Substitutions in a minibinder against an Ig-like domain-containing protein

The target was an Ig-like domain-containing protein, of which the sequence below may be a single domain.

Target sequence: MVKPKYKIGDEIVGHNDTGTRSGKLGIVAWVNPDRRAWERSGETRYIVSWIGERLNAQPDISHYKSDWLEDNTSLVSRKPEDRGRYMCLVEGSNAPPKVEHITELDAREEAERLAERNGGTVRVLQVVASVKMKKKIQYIPEWDNE

Starting binder sequence: SLAPEEERLRFDPNNPDHIPALVNVIITFDERGRSVQRFLDTMRDRHGASDEDVAKLMRMARALQ

Modelled complex:
Amino acid sequence: MVKPKYKIGDEIVGHNDTGTRSGKLGIVAWVNPDRRAWERSGETRYIVSWIGERLNAQPDISHYKSDWLEDNTSLVSRKPEDRGRYMCLVEGSNAPPKVEHITELDAREEAERLAERNGGTVRVLQVVASVKMKKKIQYIPEWDNE
Amino acid sequence: SLAPEEERLRFDPNNPDHIPALVNVIITFDERGRSVQRFLDTMRDRHGASDEDVAKLMRMARALQ
């Protein structure tokens, strides 16, 4: 099973013998979610934004269609994954939100589309906690000693 | 030298993968004190982004901060 080494948001660095990427920092901007793209030639697997080691380095954005990126870079740091339950609430609507989004970015994109279509305000909500009650029934014996 | 299978990204506003990827770069650059303006200039100069494209990317990045 093919599983990408890197995740979106990862900071990576080029190995010493990679030429223009030697010692260069990059940010993994996109990872192709289609596992079949990882078994085919010609499809983009990663988009990377390269930055220098200094603040004034000119960024360069490239995409990769092979194992080269994984074979010639190493992970420097990784952000916590944004995996949540986000939904869009159209103000003034009587209908509760039905669609959940895993990331805040996805929810904000949907909120913009809804606001443009309806001309109103849309709130992006996140579920921060849930509770479910379980019932326990306990019977205490009662003896009659007549 | 250059990575043999590396290709320069040509921004496509109709490709649904480009916008989230590039918004993430803007946020990351800002968080790490790197020049967002230089990144946006590079998007216009080297990667085919229009002024409208850049404005949308910035609008979305600000909404997430």

All structures and outcomes described here came from computation, and none was measured.

The first mutant, L2N+R32V, underperformed the starting design in silico. The binder's Leu2, in the N-terminal loop, had only grazed target Thr20, whereas Arg32 in helix 1 had formed a salt bridge with target Glu11. Valine cannot keep that charge pair, but the mutant could not be placed reliably on the target, and the effects of the two substitutions were not separated. The starting design remained the current lead.

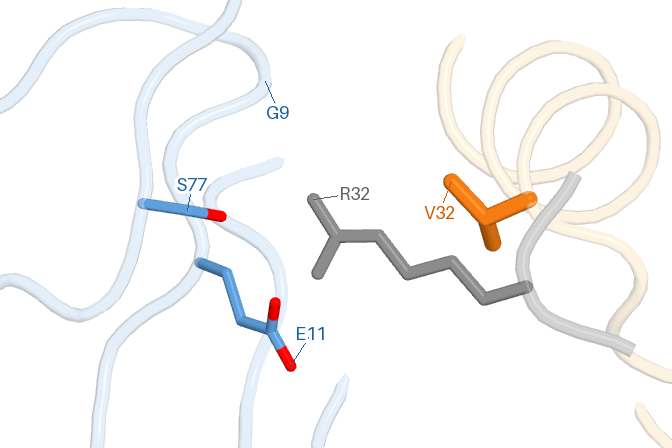
R32V near target Gly9, Glu11 and Ser77, with the old side chain in gray, the new one in orange and target residues in blue. Dashes in these pictures mark polar contacts in a single prediction; the discussion ignores those that don't recur across predictions.

L9S was predicted to weaken binding greatly. Leu9, in the binder's N-terminal loop, had rested against target Ile61 and shared a backbone-to-backbone hydrogen bond with it. No dependable complex emerged with serine, whose small polar side chain probably removed the hydrophobic support for that backbone pairing.

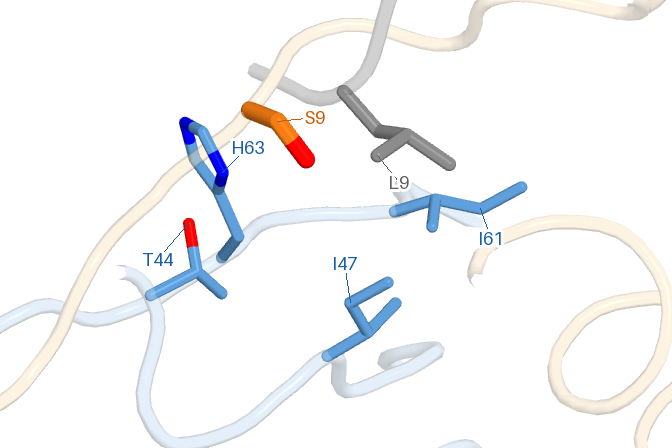
L9S laid onto the earlier design's pose, with target Thr44, Ile47, Ile61 and His63.

V25Y also underperformed by a wide margin in silico. Val25 in binder helix 1 had sat against Ser49 on a target strand. The much larger tyrosine may not have fitted there, although the mutant's placement was too uncertain to show this.

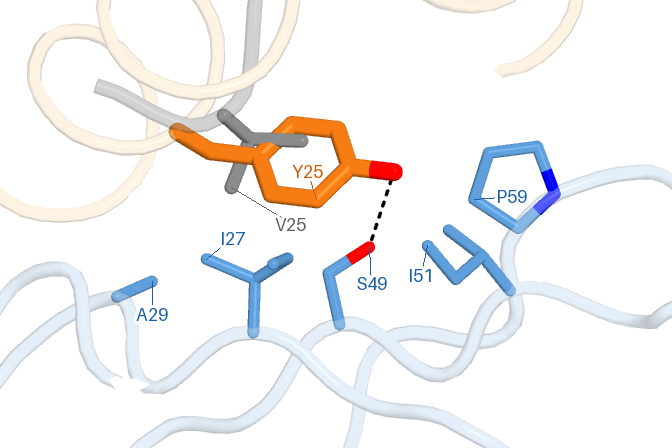
V25Y with target Ile27, Ala29, Ser49, Ile51 and Pro59.

With L9I+R38K, predicted binding weakened. Binder Leu9 had contacted target Ile61, while Arg38 in helix 2 had lain against target Asn56 and Pro59 and hydrogen-bonded to the Asn56 backbone. Both substitutions kept the chemical class and altered the shape, yet no trustworthy binding mode was found, and neither could be blamed alone.

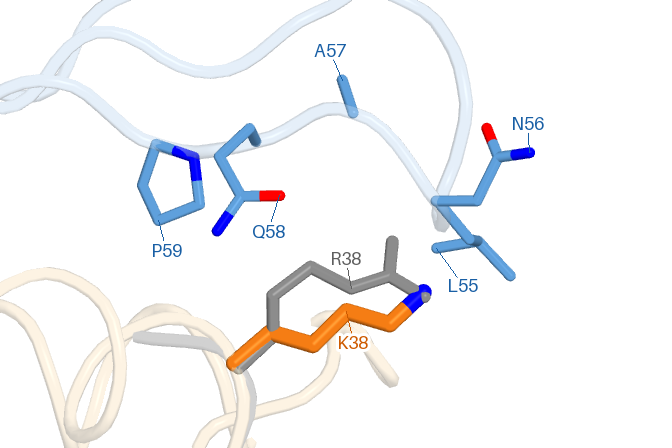
R38K laid onto the earlier design's pose, with target Leu55 through Pro59.

T28Q underperformed the current lead in silico. Thr28 in binder helix 1 had touched target Ile27. The mutant's contacts could not be resolved, but a longer polar side chain plausibly made a poor neighbour for that hydrophobic residue.

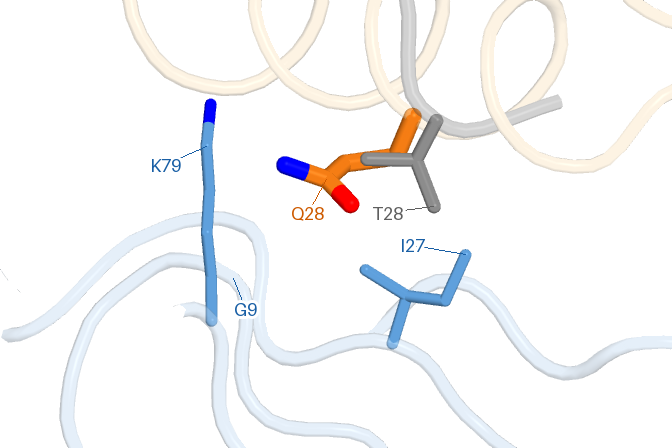
T28Q with target Gly9, Ile27 and Lys79.

G33V+M60N was predicted to weaken binding. The binder's Gly33, in the loop after helix 1, had brushed target Leu55, and its Met60 in helix 3 had lacked any stable target contact. Valine may have strained a turn that relied on glycine's flexibility, but with two substitutions and no reliable complex, the cause stayed open.

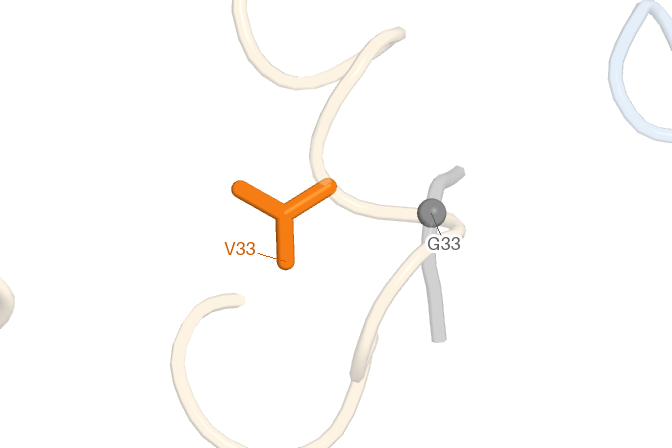
G33V laid onto the earlier design's pose.

H47F likewise underperformed in silico. His47, in the loop after binder helix 2, had leaned on target Ile61 and hydrogen-bonded to its backbone. Phenylalanine keeps an aromatic ring but cannot make that bond, which may explain why the mutant found no well-defined position on the target.

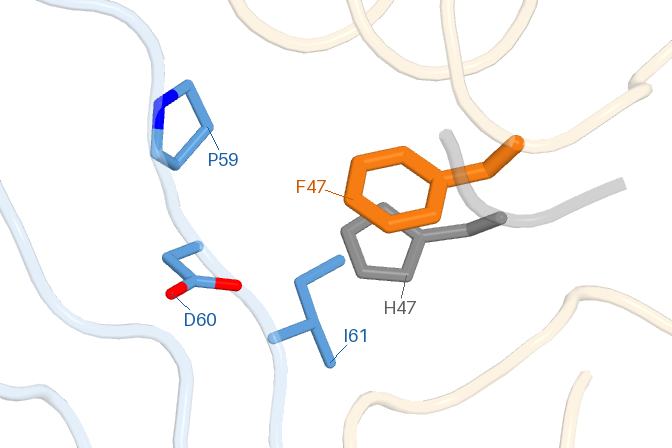
H47F with target Pro59, Asp60 and Ile61.

M60R left predicted binding about the same. Where methionine in binder helix 3 had made no lasting contact, arginine formed a salt bridge with target Glu112. Peripheral charge pairs often gain little because water competes for both partners, and that may have applied here. The substitution was not kept.

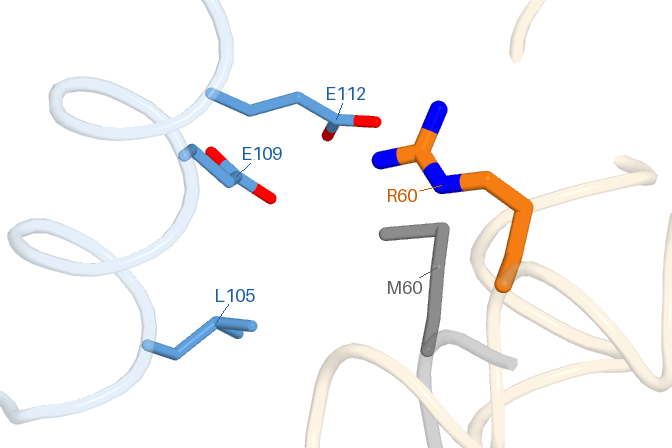
M60R with target Leu105, Glu109 and Glu112.

T28L was predicted to strengthen binding greatly. Threonine in binder helix 1 had contacted target Ile27, whereas leucine settled against target Gly9. Glycine leaves a strand's surface open, and a larger nonpolar side chain probably covered it in a way that polar glutamine could not. The gain came despite the loss of the salt bridge between binder Arg32 and target Glu11. This mutant became the current lead.

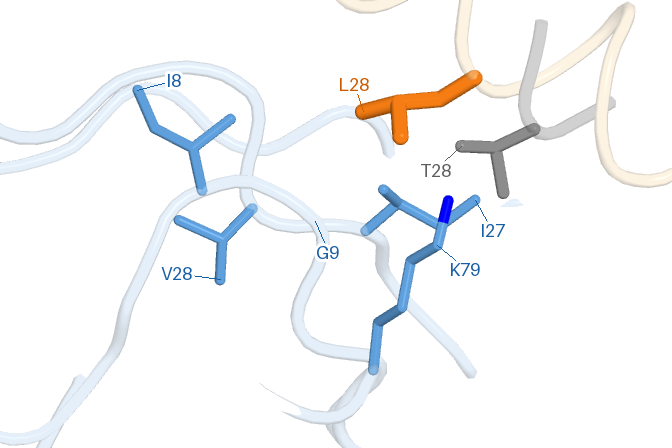
T28L with target Ile8, Gly9, Ile27, Val28 and Lys79.

T42S+R46N outperformed the new lead in silico. In binder helix 2, Thr42 had touched target Pro59, while Arg46 had contacted target Gln58 and hydrogen-bonded to the Pro59 backbone. Ser42 took over that bond and touched both target residues, and binder Asn46 and Asp45 each hydrogen-bonded to Gln58. Elsewhere, binder Glu6 lost contact with target Ser62. Shorter polar side chains seemed to suit this target loop, though neither could take the credit alone. Both were carried forward.

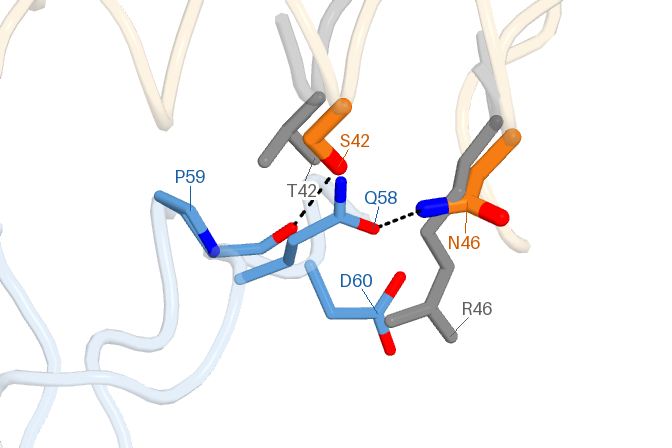
T42S+R46N with target Gln58, Pro59 and Asp60.

R34L made no appreciable difference in silico and was set aside. Leucine in this binder loop lay against target Ile51 as arginine had, and binder Phe29 gained contact with target Ser49. Arginine's aliphatic stem was perhaps already doing what leucine could do.

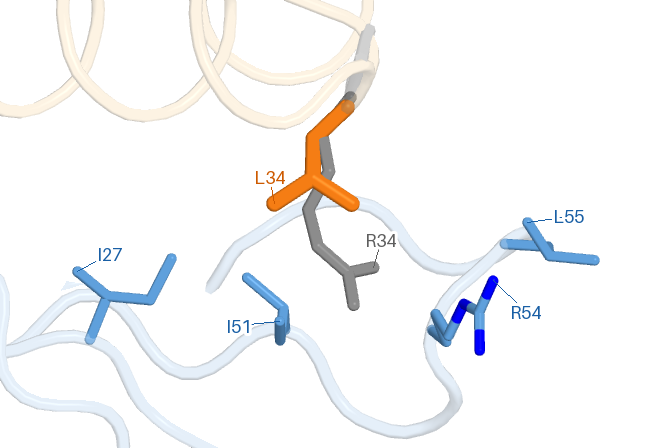
R34L with target Ile27, Ile51, Arg54 and Leu55.

For L9F, predicted binding weakened sharply. Phenylalanine kept the binder loop's contacts with target Ile47 and Ile61, including the backbone hydrogen bond, and also reached target Ser62. The contacts alone did not explain the loss. Together with the serine result, it suggested a site fitted closely to leucine's size and shape.

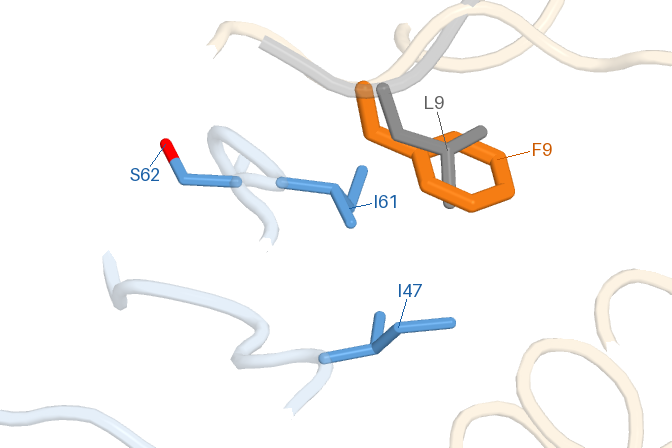
L9F with target Ile47, Ile61 and Ser62, the old binder laid onto the new pose.

F29I+F39L underperformed in silico. Phe29 in binder helix 1 had covered target Ile27, Ile51 and Pro59, which isoleucine only skimmed. Phe39 in helix 2 had spanned target Pro59 and Ile61, but leucine reached only Pro59. The smaller side chains together probably left this hydrophobic surface underfilled. New contacts elsewhere, including a salt bridge from binder Glu31 to target Lys79, did not compensate.

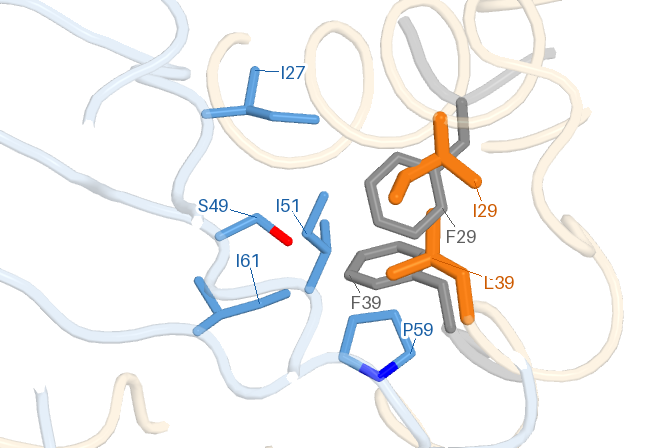
F29I+F39L with target Ile27, Ser49, Ile51, Pro59 and Ile61.

R8N+A21L was predicted to weaken binding severely. In the binder's N-terminal loop, the salt bridge from Arg8 to target Asp60 gave way to a hydrogen bond from Asn8 to target Ser62. In helix 1, Leu21 met target Ala29, Trp30 and Ile47 as alanine had, but binder Asp17 lost contact with Trp30 and binder Asn24 lost its hydrogen bond to the Ala29 backbone. Leucine may have propped the helix away, although the lost salt bridge could also have mattered.

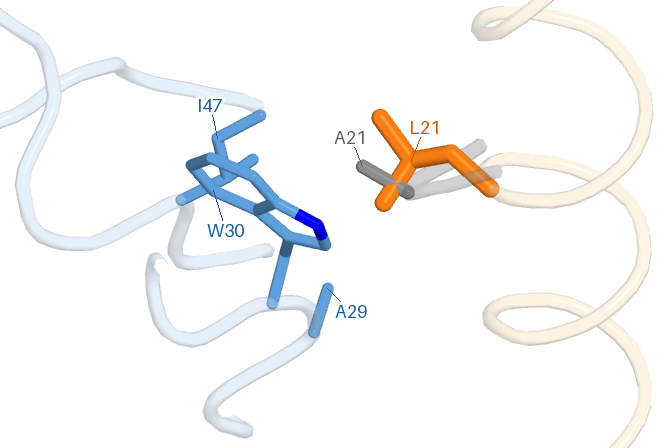
A21L with target Ala29, Trp30 and Ile47.

The single substitution A21S underperformed heavily in silico. Serine still touched target Ala29, Trp30 and Ile47, while farther away binder Glu5 moved from target Trp68 to Ser66 and binder Arg38 no longer lay against target Asn56. Burying a hydroxyl among nonpolar groups was a likely cost. A need for a small nonpolar residue would fit both mutants at this position.

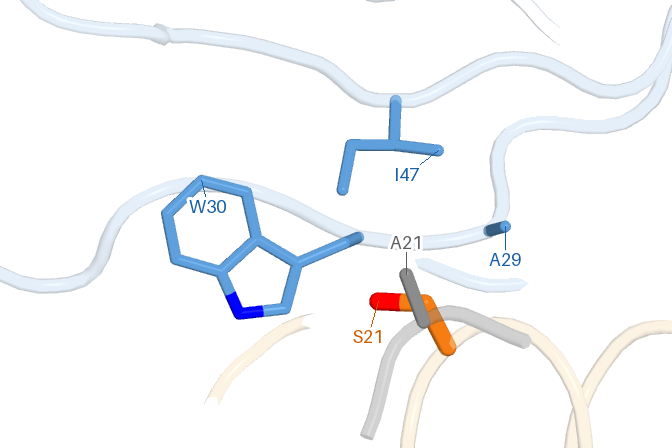
A21S with target Ala29, Trp30 and Ile47.

R38K on its own roughly matched the current lead in silico and was not retained. Lysine in binder helix 2 stayed against target Asn56 but lacked arginine's hydrogen bonds to the backbone of target Leu55 and Asn56, so those bonds apparently gave little net benefit. This pointed toward L9I as the cause of the earlier L9I+R38K loss, though the lead had since changed.

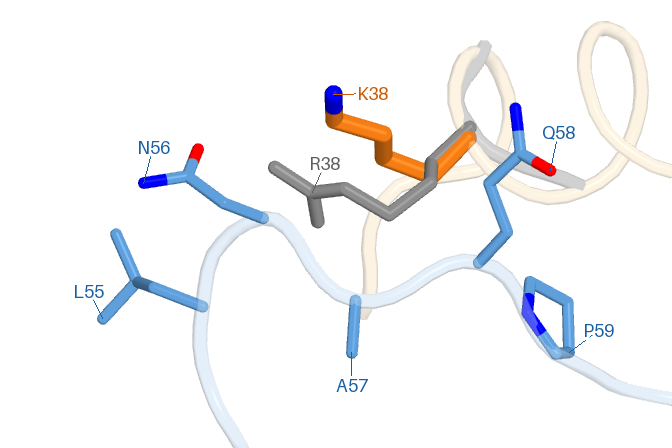
R38K with target Leu55 through Pro59.

Combining L9F+F29I was predicted to weaken binding greatly. Binder Phe9 kept leucine's contacts and extended to target Ser62 and His63, while binder Ile29 held target Ile51 but gave up Ile27 and Pro59. Helix 1 also lost contacts with target Ile47 and Ala29. L9F alone had already caused a large loss, so the contribution of F29I remained unclear.

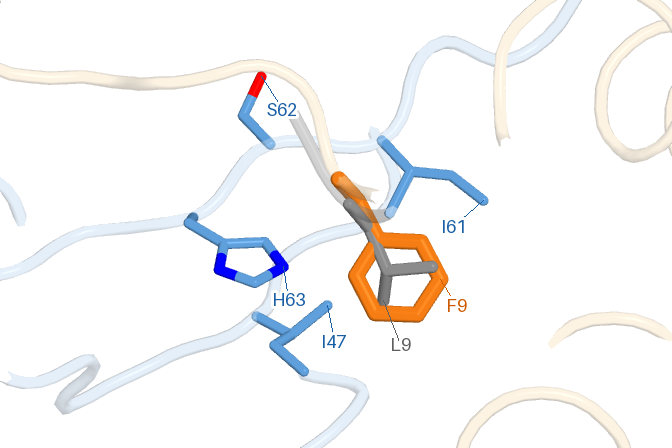
L9F with target Ile47, Ile61, Ser62 and His63, the old binder laid onto the new pose.

Predicted binding was essentially unchanged by A3K, which was not kept. Ala3 in the binder's N-terminal loop had touched target Trp68. Lysine found no consistent partner, but binder Glu6 came into contact with Trp68, possibly making up the difference.

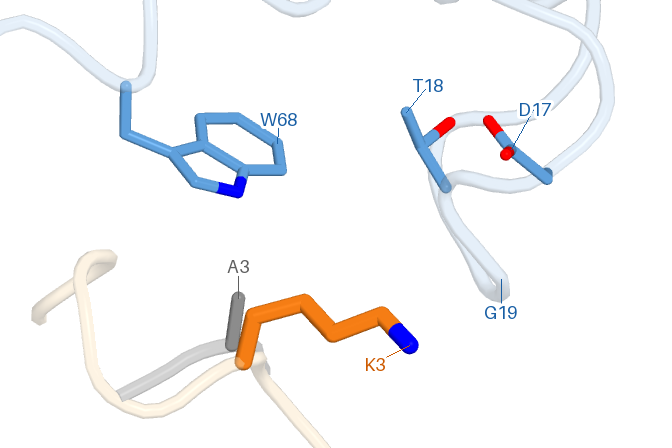
A3K with target Asp17, Thr18, Gly19 and Trp68.

R38A outperformed the current lead in silico and was kept. Alanine in binder helix 2 still touched target Asn56, without arginine's hydrogen bonds. Meanwhile, binder Arg34 gained hydrogen bonds to the backbone of target Gly52 and Arg54 and came to rest against target Leu55. Since lysine had been neutral, removing a long, positively charged side chain may have let the neighbouring binder loop settle closer to the target.

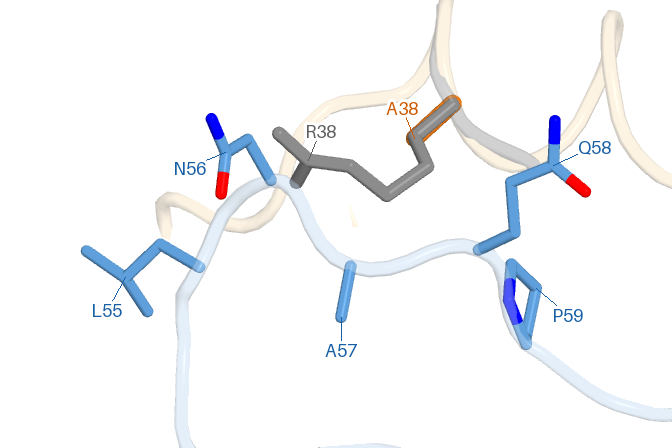
R38A with target Leu55 through Pro59.

The best design overall carried T28L+R38A+T42S+R46N. It far outperformed the starting design in silico, and its interface was predicted with confidence.

Final binder sequence: SLAPEEERLRFDPNNPDHIPALVNVIILFDERGRSVQAFLDSMRDNHGASDEDVAKLMRMARALQ

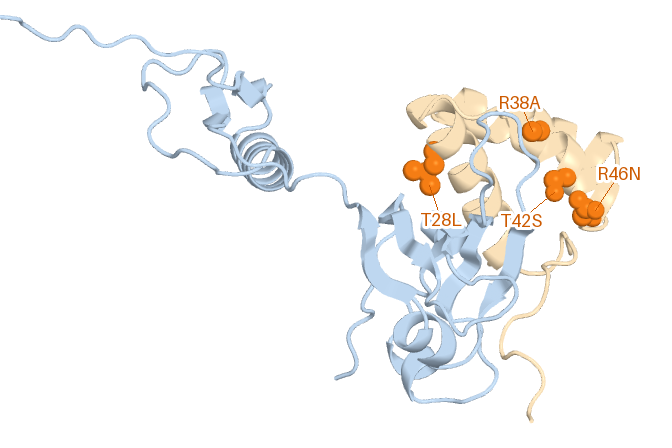
The whole final complex, with the target in pale blue, the binder in pale orange and the side chains that differ from the start as orange spheres.

The predictions favored a binder that covered the target's hydrophobic strand surface with closely sized side chains. That meant leucine at binder position 9 against target Ile47 and Ile61, alanine at 21 against target Trp30 and Ile47, compact valine at 25 over target Ser49, and leucine at 28 over target Gly9. Phenylalanines at 29 and 39 around target Pro59 also appeared useful, though neither was tested alone.

Around this core, the favored design hydrogen-bonded to the target's backbone through the main chain of binder Glu7 and Leu9 and through binder Arg34, Ser42 and His47. Facing the target loop from Asn56 to Pro59, the predictions preferred shorter residues on helix 2: alanine at 38, and serine at 42 together with asparagine at 46.

The predictions disfavored polar side chains at binder positions 9, 21 and 28, aromatic bulk at 9 and 25, and a ring unable to hydrogen-bond at 47. Adding positive charge at the periphery, at binder position 3 or 60, brought no computed benefit.